# Side-chain changes in a nanobody against a Cytophagia Kunitz-domain protein

The target was a BPTI/Kunitz inhibitor domain-containing protein from Cytophagia.

Target sequence: MKKRTLSSAWLTAIIISLLSCEGSCPIPPNCALEPESGVCFAAFKRFYYDKKEKKCKEFTWGGCGGVVPFETLEACRDCECRK

Starting nanobody, numbered sequentially along the chain: QVQLQESGGGLVQAGGSLRLSCAASGNTSGIVAMGWYRQAPGKEREFVAGISRGGSTGYADSVKGRFTISRDNAKNTVYLQMNSLKPEDTAVYYCAVKARRPNRPYFPDYYWGQGTQVTVSS

This is the structural model for those sequences.
């Protein structure tokens, strides 16, 4: 009785599919923004995504103008693709 | 580490004009914004105008259209042209500088001048 080995047909994309499980993480466009404190001299705690460290970090925002990627750490953490 | 020298204050009649100057010296390489605050007697210090190294500006609503901030980056000097002055503009005007820290670039240091008196008579 010949056992049909699917070991050659087991070259299916099944393993490739399993290895692709780290799929898409919808990244907010603000993840690419570099923070800027602006021209005002207040000291508000705001957040940005550091691409090199792959972590959200705090910066000081002056209260007007500049660039504020995220107002809360929670919003920034969507950039990290984890929970 | 940054020294600030204001000039141009004085006494002026309502409707008149003054131009304030502030020159920064010392360790100026990290300056990312310069601006002006003012403090009237018995009031808190309030923002007037600011300008970034790249030329972006911001103004308090009470001075929009009357005051213009400008900067000479080569001289590390900021100017405040004050037109259509009112008695309520009477205050001590302070130059302010925001400078990058080398080891914490997104947590700037703030430097303040000694202030220059502006008095607008009615």

All structures and binding outcomes described here were computed, and none was measured.

## CDR3 and its target contacts

With A96I in CDR3, predicted binding was improved. Alanine and isoleucine both lay against the target's F41, but the larger side chain probably filled the space beside the ring better. The binder's A33 and F47 also gained contact with F41, while its Y37 lost a hydrogen bond to that residue's backbone. This design became the parent sequence.

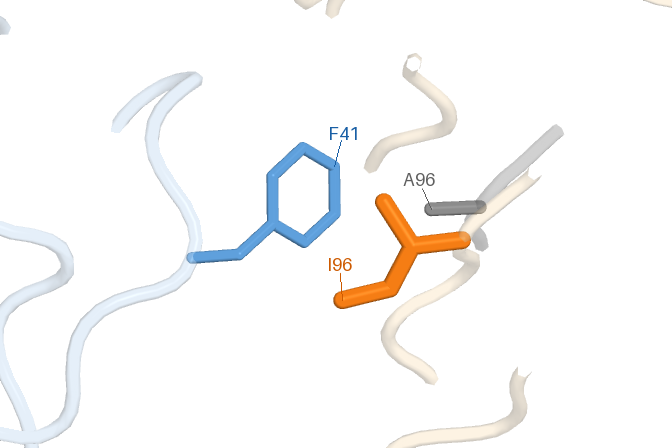
A96I beside target F41, with the old side chain gray, the new one orange and target residues blue. Each close-up shows one of several predicted models, with close polar atoms joined by dashes; the text follows the consensus of the predictions, so the two can differ.

Y110N, also in CDR3, left predicted binding essentially unchanged. Tyrosine had touched target F41 and hydrogen-bonded to the backbone of A42; asparagine kept the F41 contact and bonded to its backbone instead. One polar contact apparently substituted for another, and the parent stood.

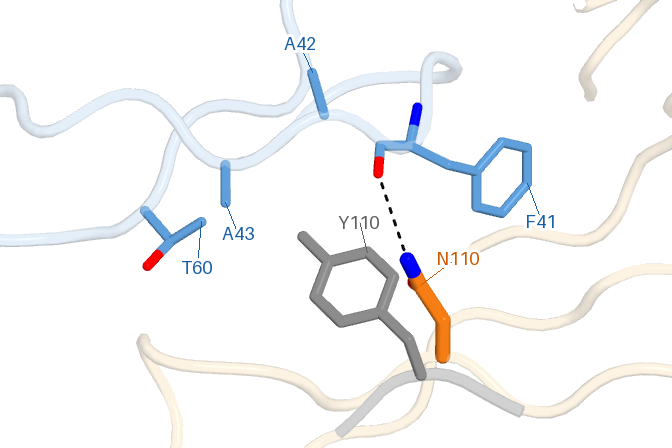
Y110N with target F41, A42, A43 and T60.

Y106V was predicted to diminish binding sharply. This CDR3 tyrosine had hydrogen-bonded to target E34, rested against P35, Y48 and F59, and paired backbone to backbone with T60. The variant could not be placed reliably, plausibly because valine has neither the reach nor the hydroxyl for those side-chain contacts.

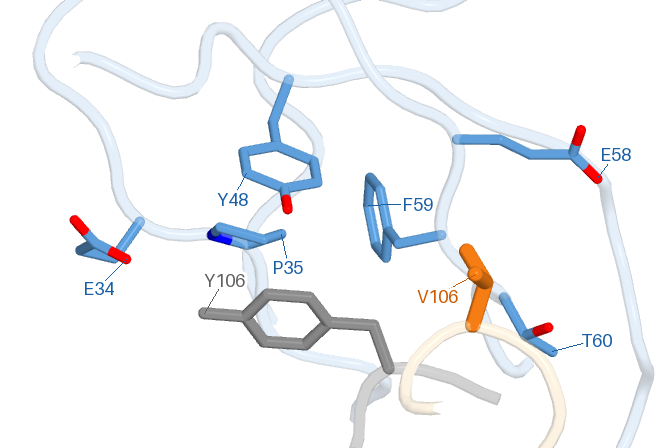
Y106V, laid onto the parent's pose, with target E34, P35, Y48, F59 and T60.

## Around target residues S37 to F41

The design carrying G35F/S52N ranked far worse, and its position on the target became uncertain. Binder G35 in CDR1 had only grazed target F41, as S52 in CDR2 had grazed V39. Added bulk may have crowded this surface, though the two swaps could not be separated.

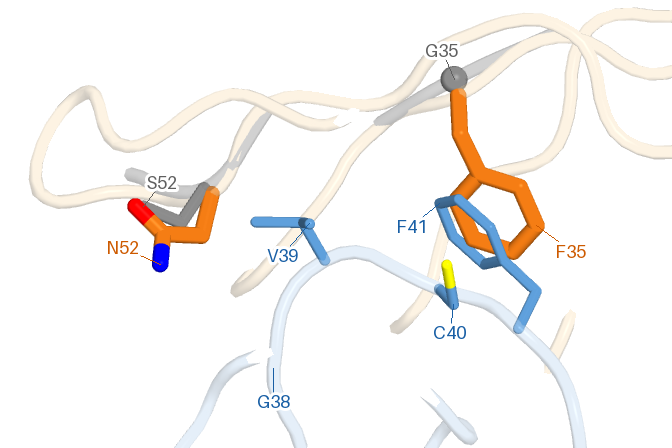
G35F/S52N, laid onto the parent's pose, with target G38, V39, C40 and F41.

K98W greatly reduced predicted binding. The CDR3 lysine had hydrogen-bonded to target S37 and the backbones of G38 and C40 while lying against F41. Tryptophan gave no dependable complex, probably because a rigid ring cannot replace a slender chain whose amino group reaches several oxygen atoms.

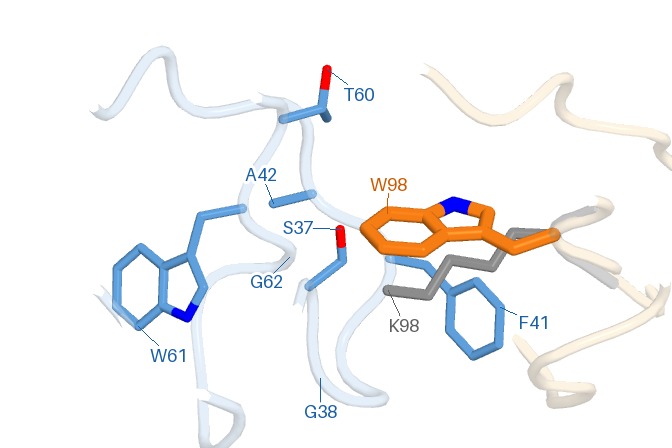
K98W with target S37, G38, F41 and T60.

Under Y106P/F107I, the modelled interface deteriorated severely. No reliable arrangement replaced the contacts of binder Y106, or those of F107 with target E58 and F59. Proline lacks both the phenol ring and a backbone NH, but this design alone could not assign the loss to either swap.

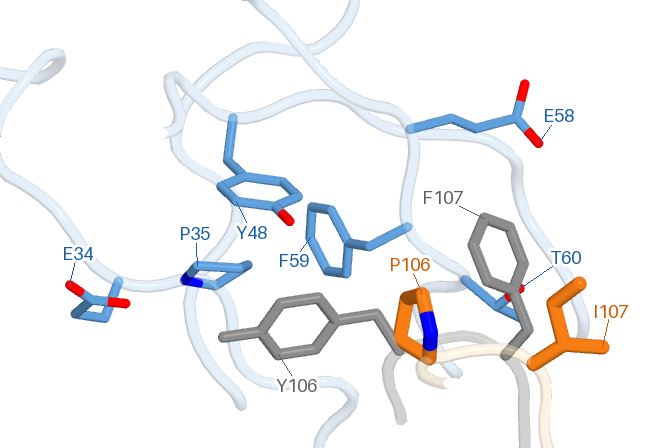
Y106P/F107I with target E34, P35, Y48, E58, F59 and T60.

G35S ranked far worse. Glycine had made only marginal contact with target F41, yet even serine left the binder without a well-defined placement. Together with G35F/S52N, this suggested that the position had no room for a side chain, or that the local backbone needed glycine.

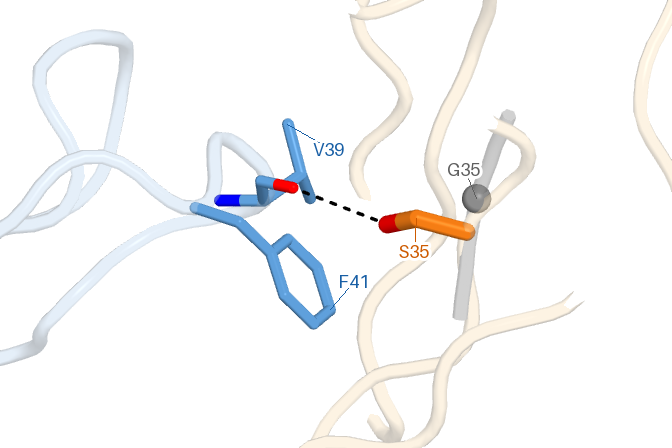
G35S near target V39 and F41.

G35W/T57L/K98Y/Y110F lowered predicted binding steeply, and the parent was again retained. No trustworthy complex emerged to show the fate of binder T57, previously at the fringe of target V39, or of position 110. Replacing G35 or K98 had each been damaging alone, so the result said little about T57L or Y110F.

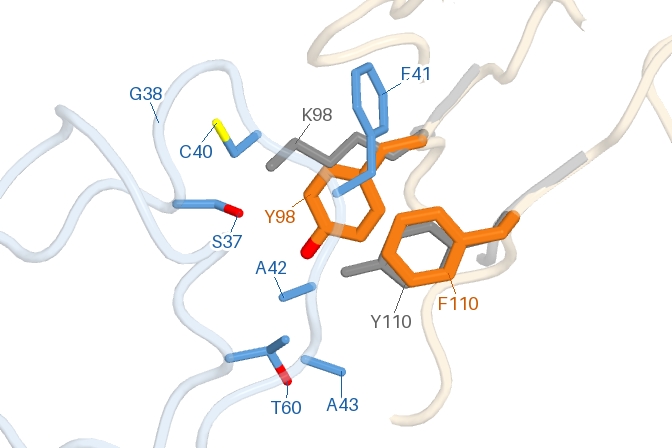
K98Y and Y110F, laid onto the parent's pose, with target S37, G38, C40, F41, A42 and T60.

## Along the target strand from E58 to T60

F107I was predicted to boost binding and was carried forward. Isoleucine met target E58 and F59 just as phenylalanine had, so the contacts did not explain the gain, although β-branched residues generally suit extended backbones. The result pointed to proline as the likely liability in Y106P/F107I.

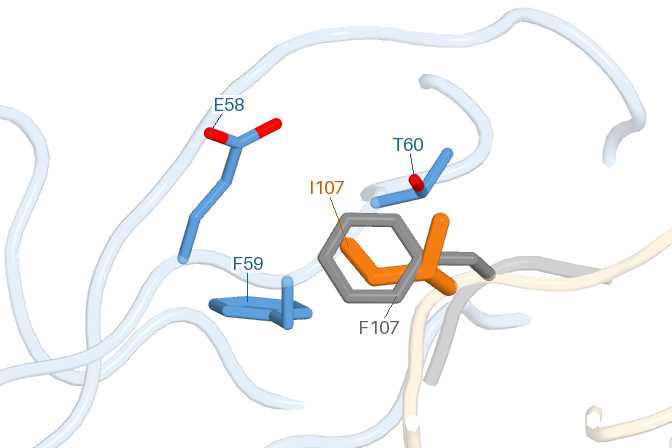
F107I against target E58, F59 and T60.

With S56R/P108M, the modelled interface improved, giving a new parent sequence. In CDR2, serine had merely brushed target V39, whereas arginine formed a salt bridge with E36. In CDR3, methionine kept proline's contact with target T60, reached S37 and added a backbone hydrogen bond to T60, presumably through the NH that proline lacks. Binder Y110 also gained contact with A43 and T60. Either swap could have contributed.

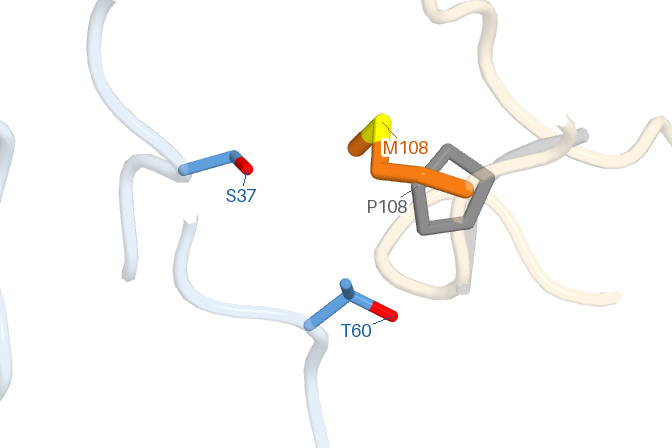
P108M with target S37 and T60.

The design with A33T/R56T/I96A/I107L ranked far worse. Threonine at CDR1 position 33 added target V39 to its F41 contact, and leucine at 107 still met E58 and F59. However, T56 gave up the salt bridge to E36. With alanine back at 96, binder F47 lost contact with F41 while Y37 regained its hydrogen bond. Undoing parts of earlier gains probably mattered, but no swap was isolated.

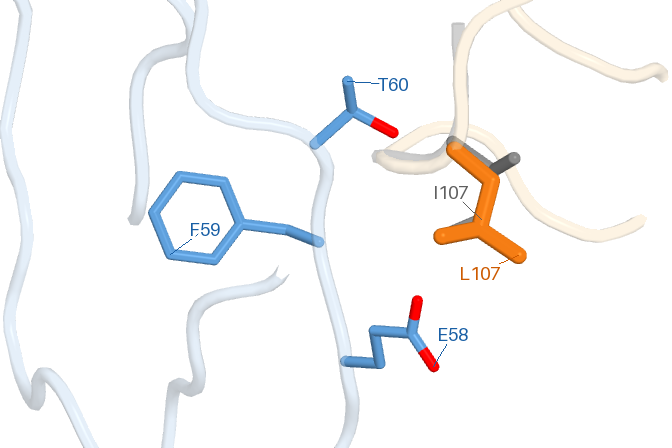
I107L against target E58, F59 and T60.

## The patch at target V39 and its surroundings

G50K in CDR2 reduced predicted binding. Glycine had scarcely reached target V39 and F41; lysine pressed against V39 and C40, and binder A33 and S52 also met V39. The framework residue F47, however, lost both C40 and F41. A long, charged chain seemed to have displaced a better nonpolar contact.

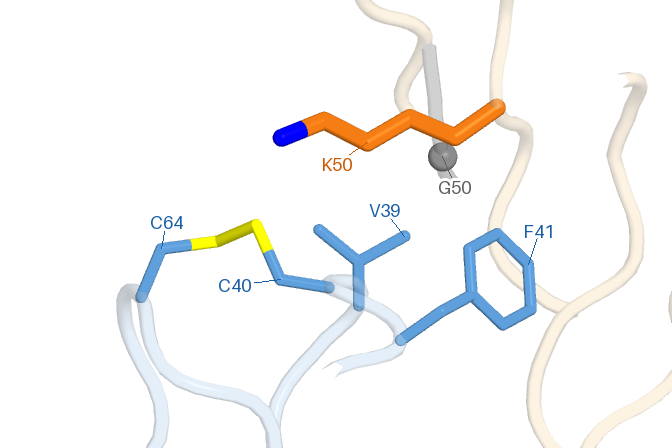
G50K with target V39, C40, F41 and C64.

G58L/I96V/Y106R/Y110F was predicted to diminish binding drastically, and no credible docking remained. Binder G58 had bordered target V39, while I96 and Y110 had touched F41. Y106R was a natural suspect: arginine might pair with target E34, but would mimic the ring against P35, Y48 and F59 poorly. The other swaps could not be excluded.

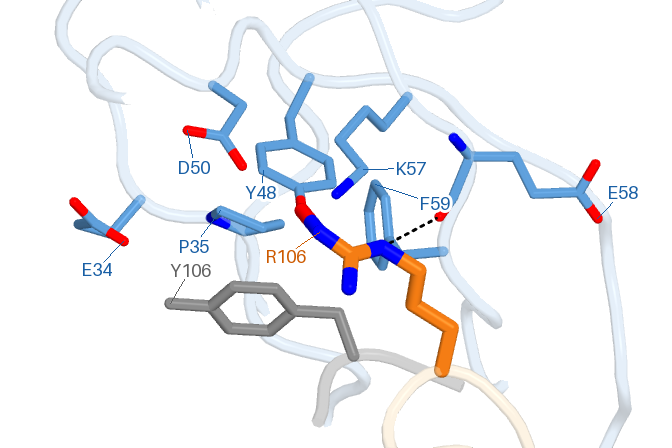
Y106R with target E34, P35, Y48 and F59.

With A33L/M34I/G50M/I107T, the modelled interface deteriorated greatly. Binder L33 spread across target V39, C40 and F41, M50 met V39 and F41, and position 34 stayed peripheral. Binder F47 lost C40, as it had with lysine at 50, and the smaller, more polar T107 left E58 and F59. The new hydrophobic contacts apparently did not offset these losses.

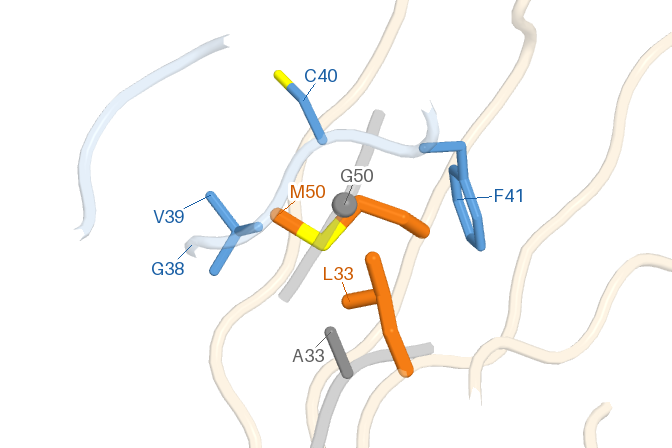
A33L and G50M with target G38, V39, C40 and F41.

A33T alone ranked about level with the parent, which was kept. Threonine preserved alanine's contact with target F41, added V39 and hydrogen-bonded to the backbone of G38. Binder Y106 lost its close packing with E34 and M108 lost S37, perhaps cancelling the gain.

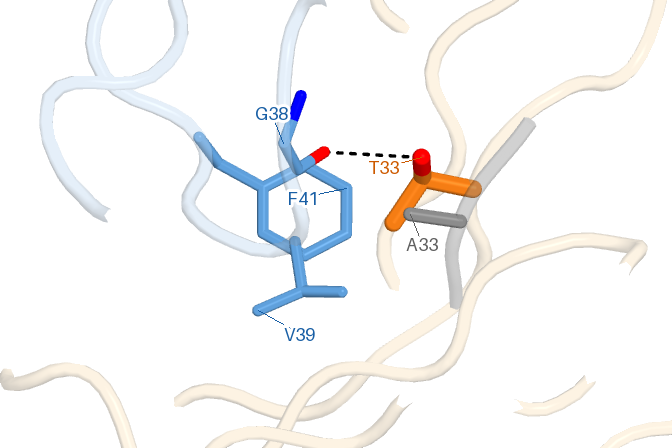
A33T with target G38, V39 and F41.

For G30S/A33T/R104D/Y110F, predicted binding was improved, and all the swaps were kept. Binder T33 again bonded to the backbone of target G38. F110 stayed against F41, A43 and T60 without tyrosine's hydrogen bond to A42. Position 30 in CDR1 made no persistent contact before or after. In CDR3, R104 had made none either, while D104 lightly touched target K57, a possibly favorable pairing of charges. Since A33T alone had been neutral, the gain probably involved the other swaps or their combination.

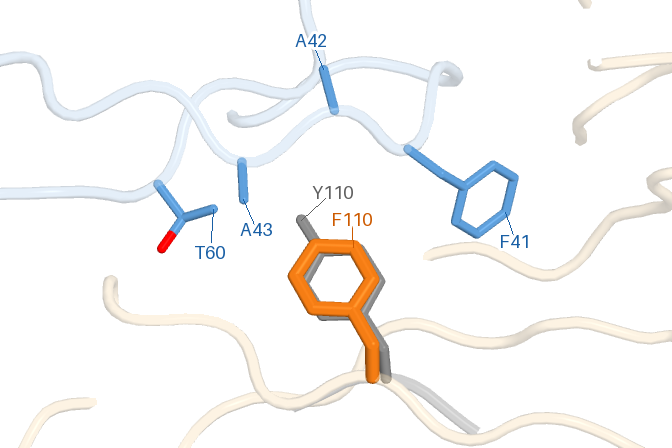
Y110F with target F41, A42, A43 and T60.

## The assembled interface

That design was the best overall. It carried G30S/A33T/S56R/A96I/R104D/F107I/P108M/Y110F, ranked far better than the starting nanobody and had a confidently predicted interface.

Final sequence: QVQLQESGGGLVQAGGSLRLSCAASGNTSSIVTMGWYRQAPGKEREFVAGISRGGRTGYADSVKGRFTISRDNAKNTVYLQMNSLKPEDTAVYYCIVKARRPNDPYIMDFYWGQGTQVTVSS

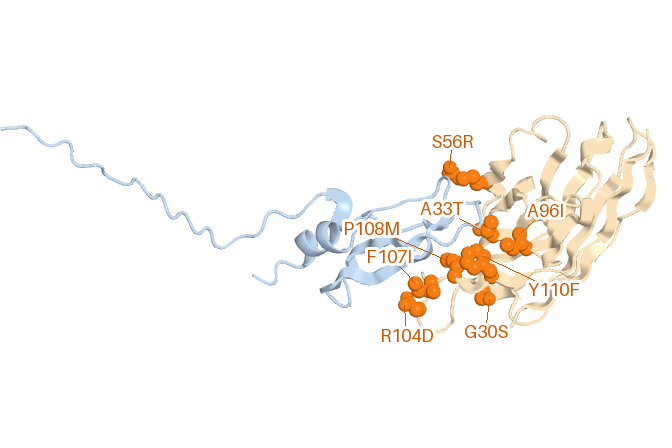
The final complex, with the target pale blue, the binder pale orange and side chains differing from the start as orange spheres.

The predictions favored surrounding target F41 with largely nonpolar surface, supplied by binder T33, Y37, F47, I96 and F110. Isoleucine was preferred to alanine at 96, while 110 accepted tyrosine, asparagine or, in combination, phenylalanine. Binder K98 supplied a flexible hydrogen-bond donor to target S37 and the G38 and C40 backbones.

Along the target's E58 to T60 strand, the predictions favored tyrosine at binder position 106, for its ring and its bond to E34, and isoleucine at 107. Methionine at 108, with its backbone bond to T60, and arginine at 56 were supported only as a pair, and the arginine's salt bridge was not among the final design's main contacts.

The changes to avoid, by these predictions, were replacing binder Y106, putting an aromatic ring at 98, adding even a small side chain at G35, and placing a long one at G50, where it appeared to push F47 off the target.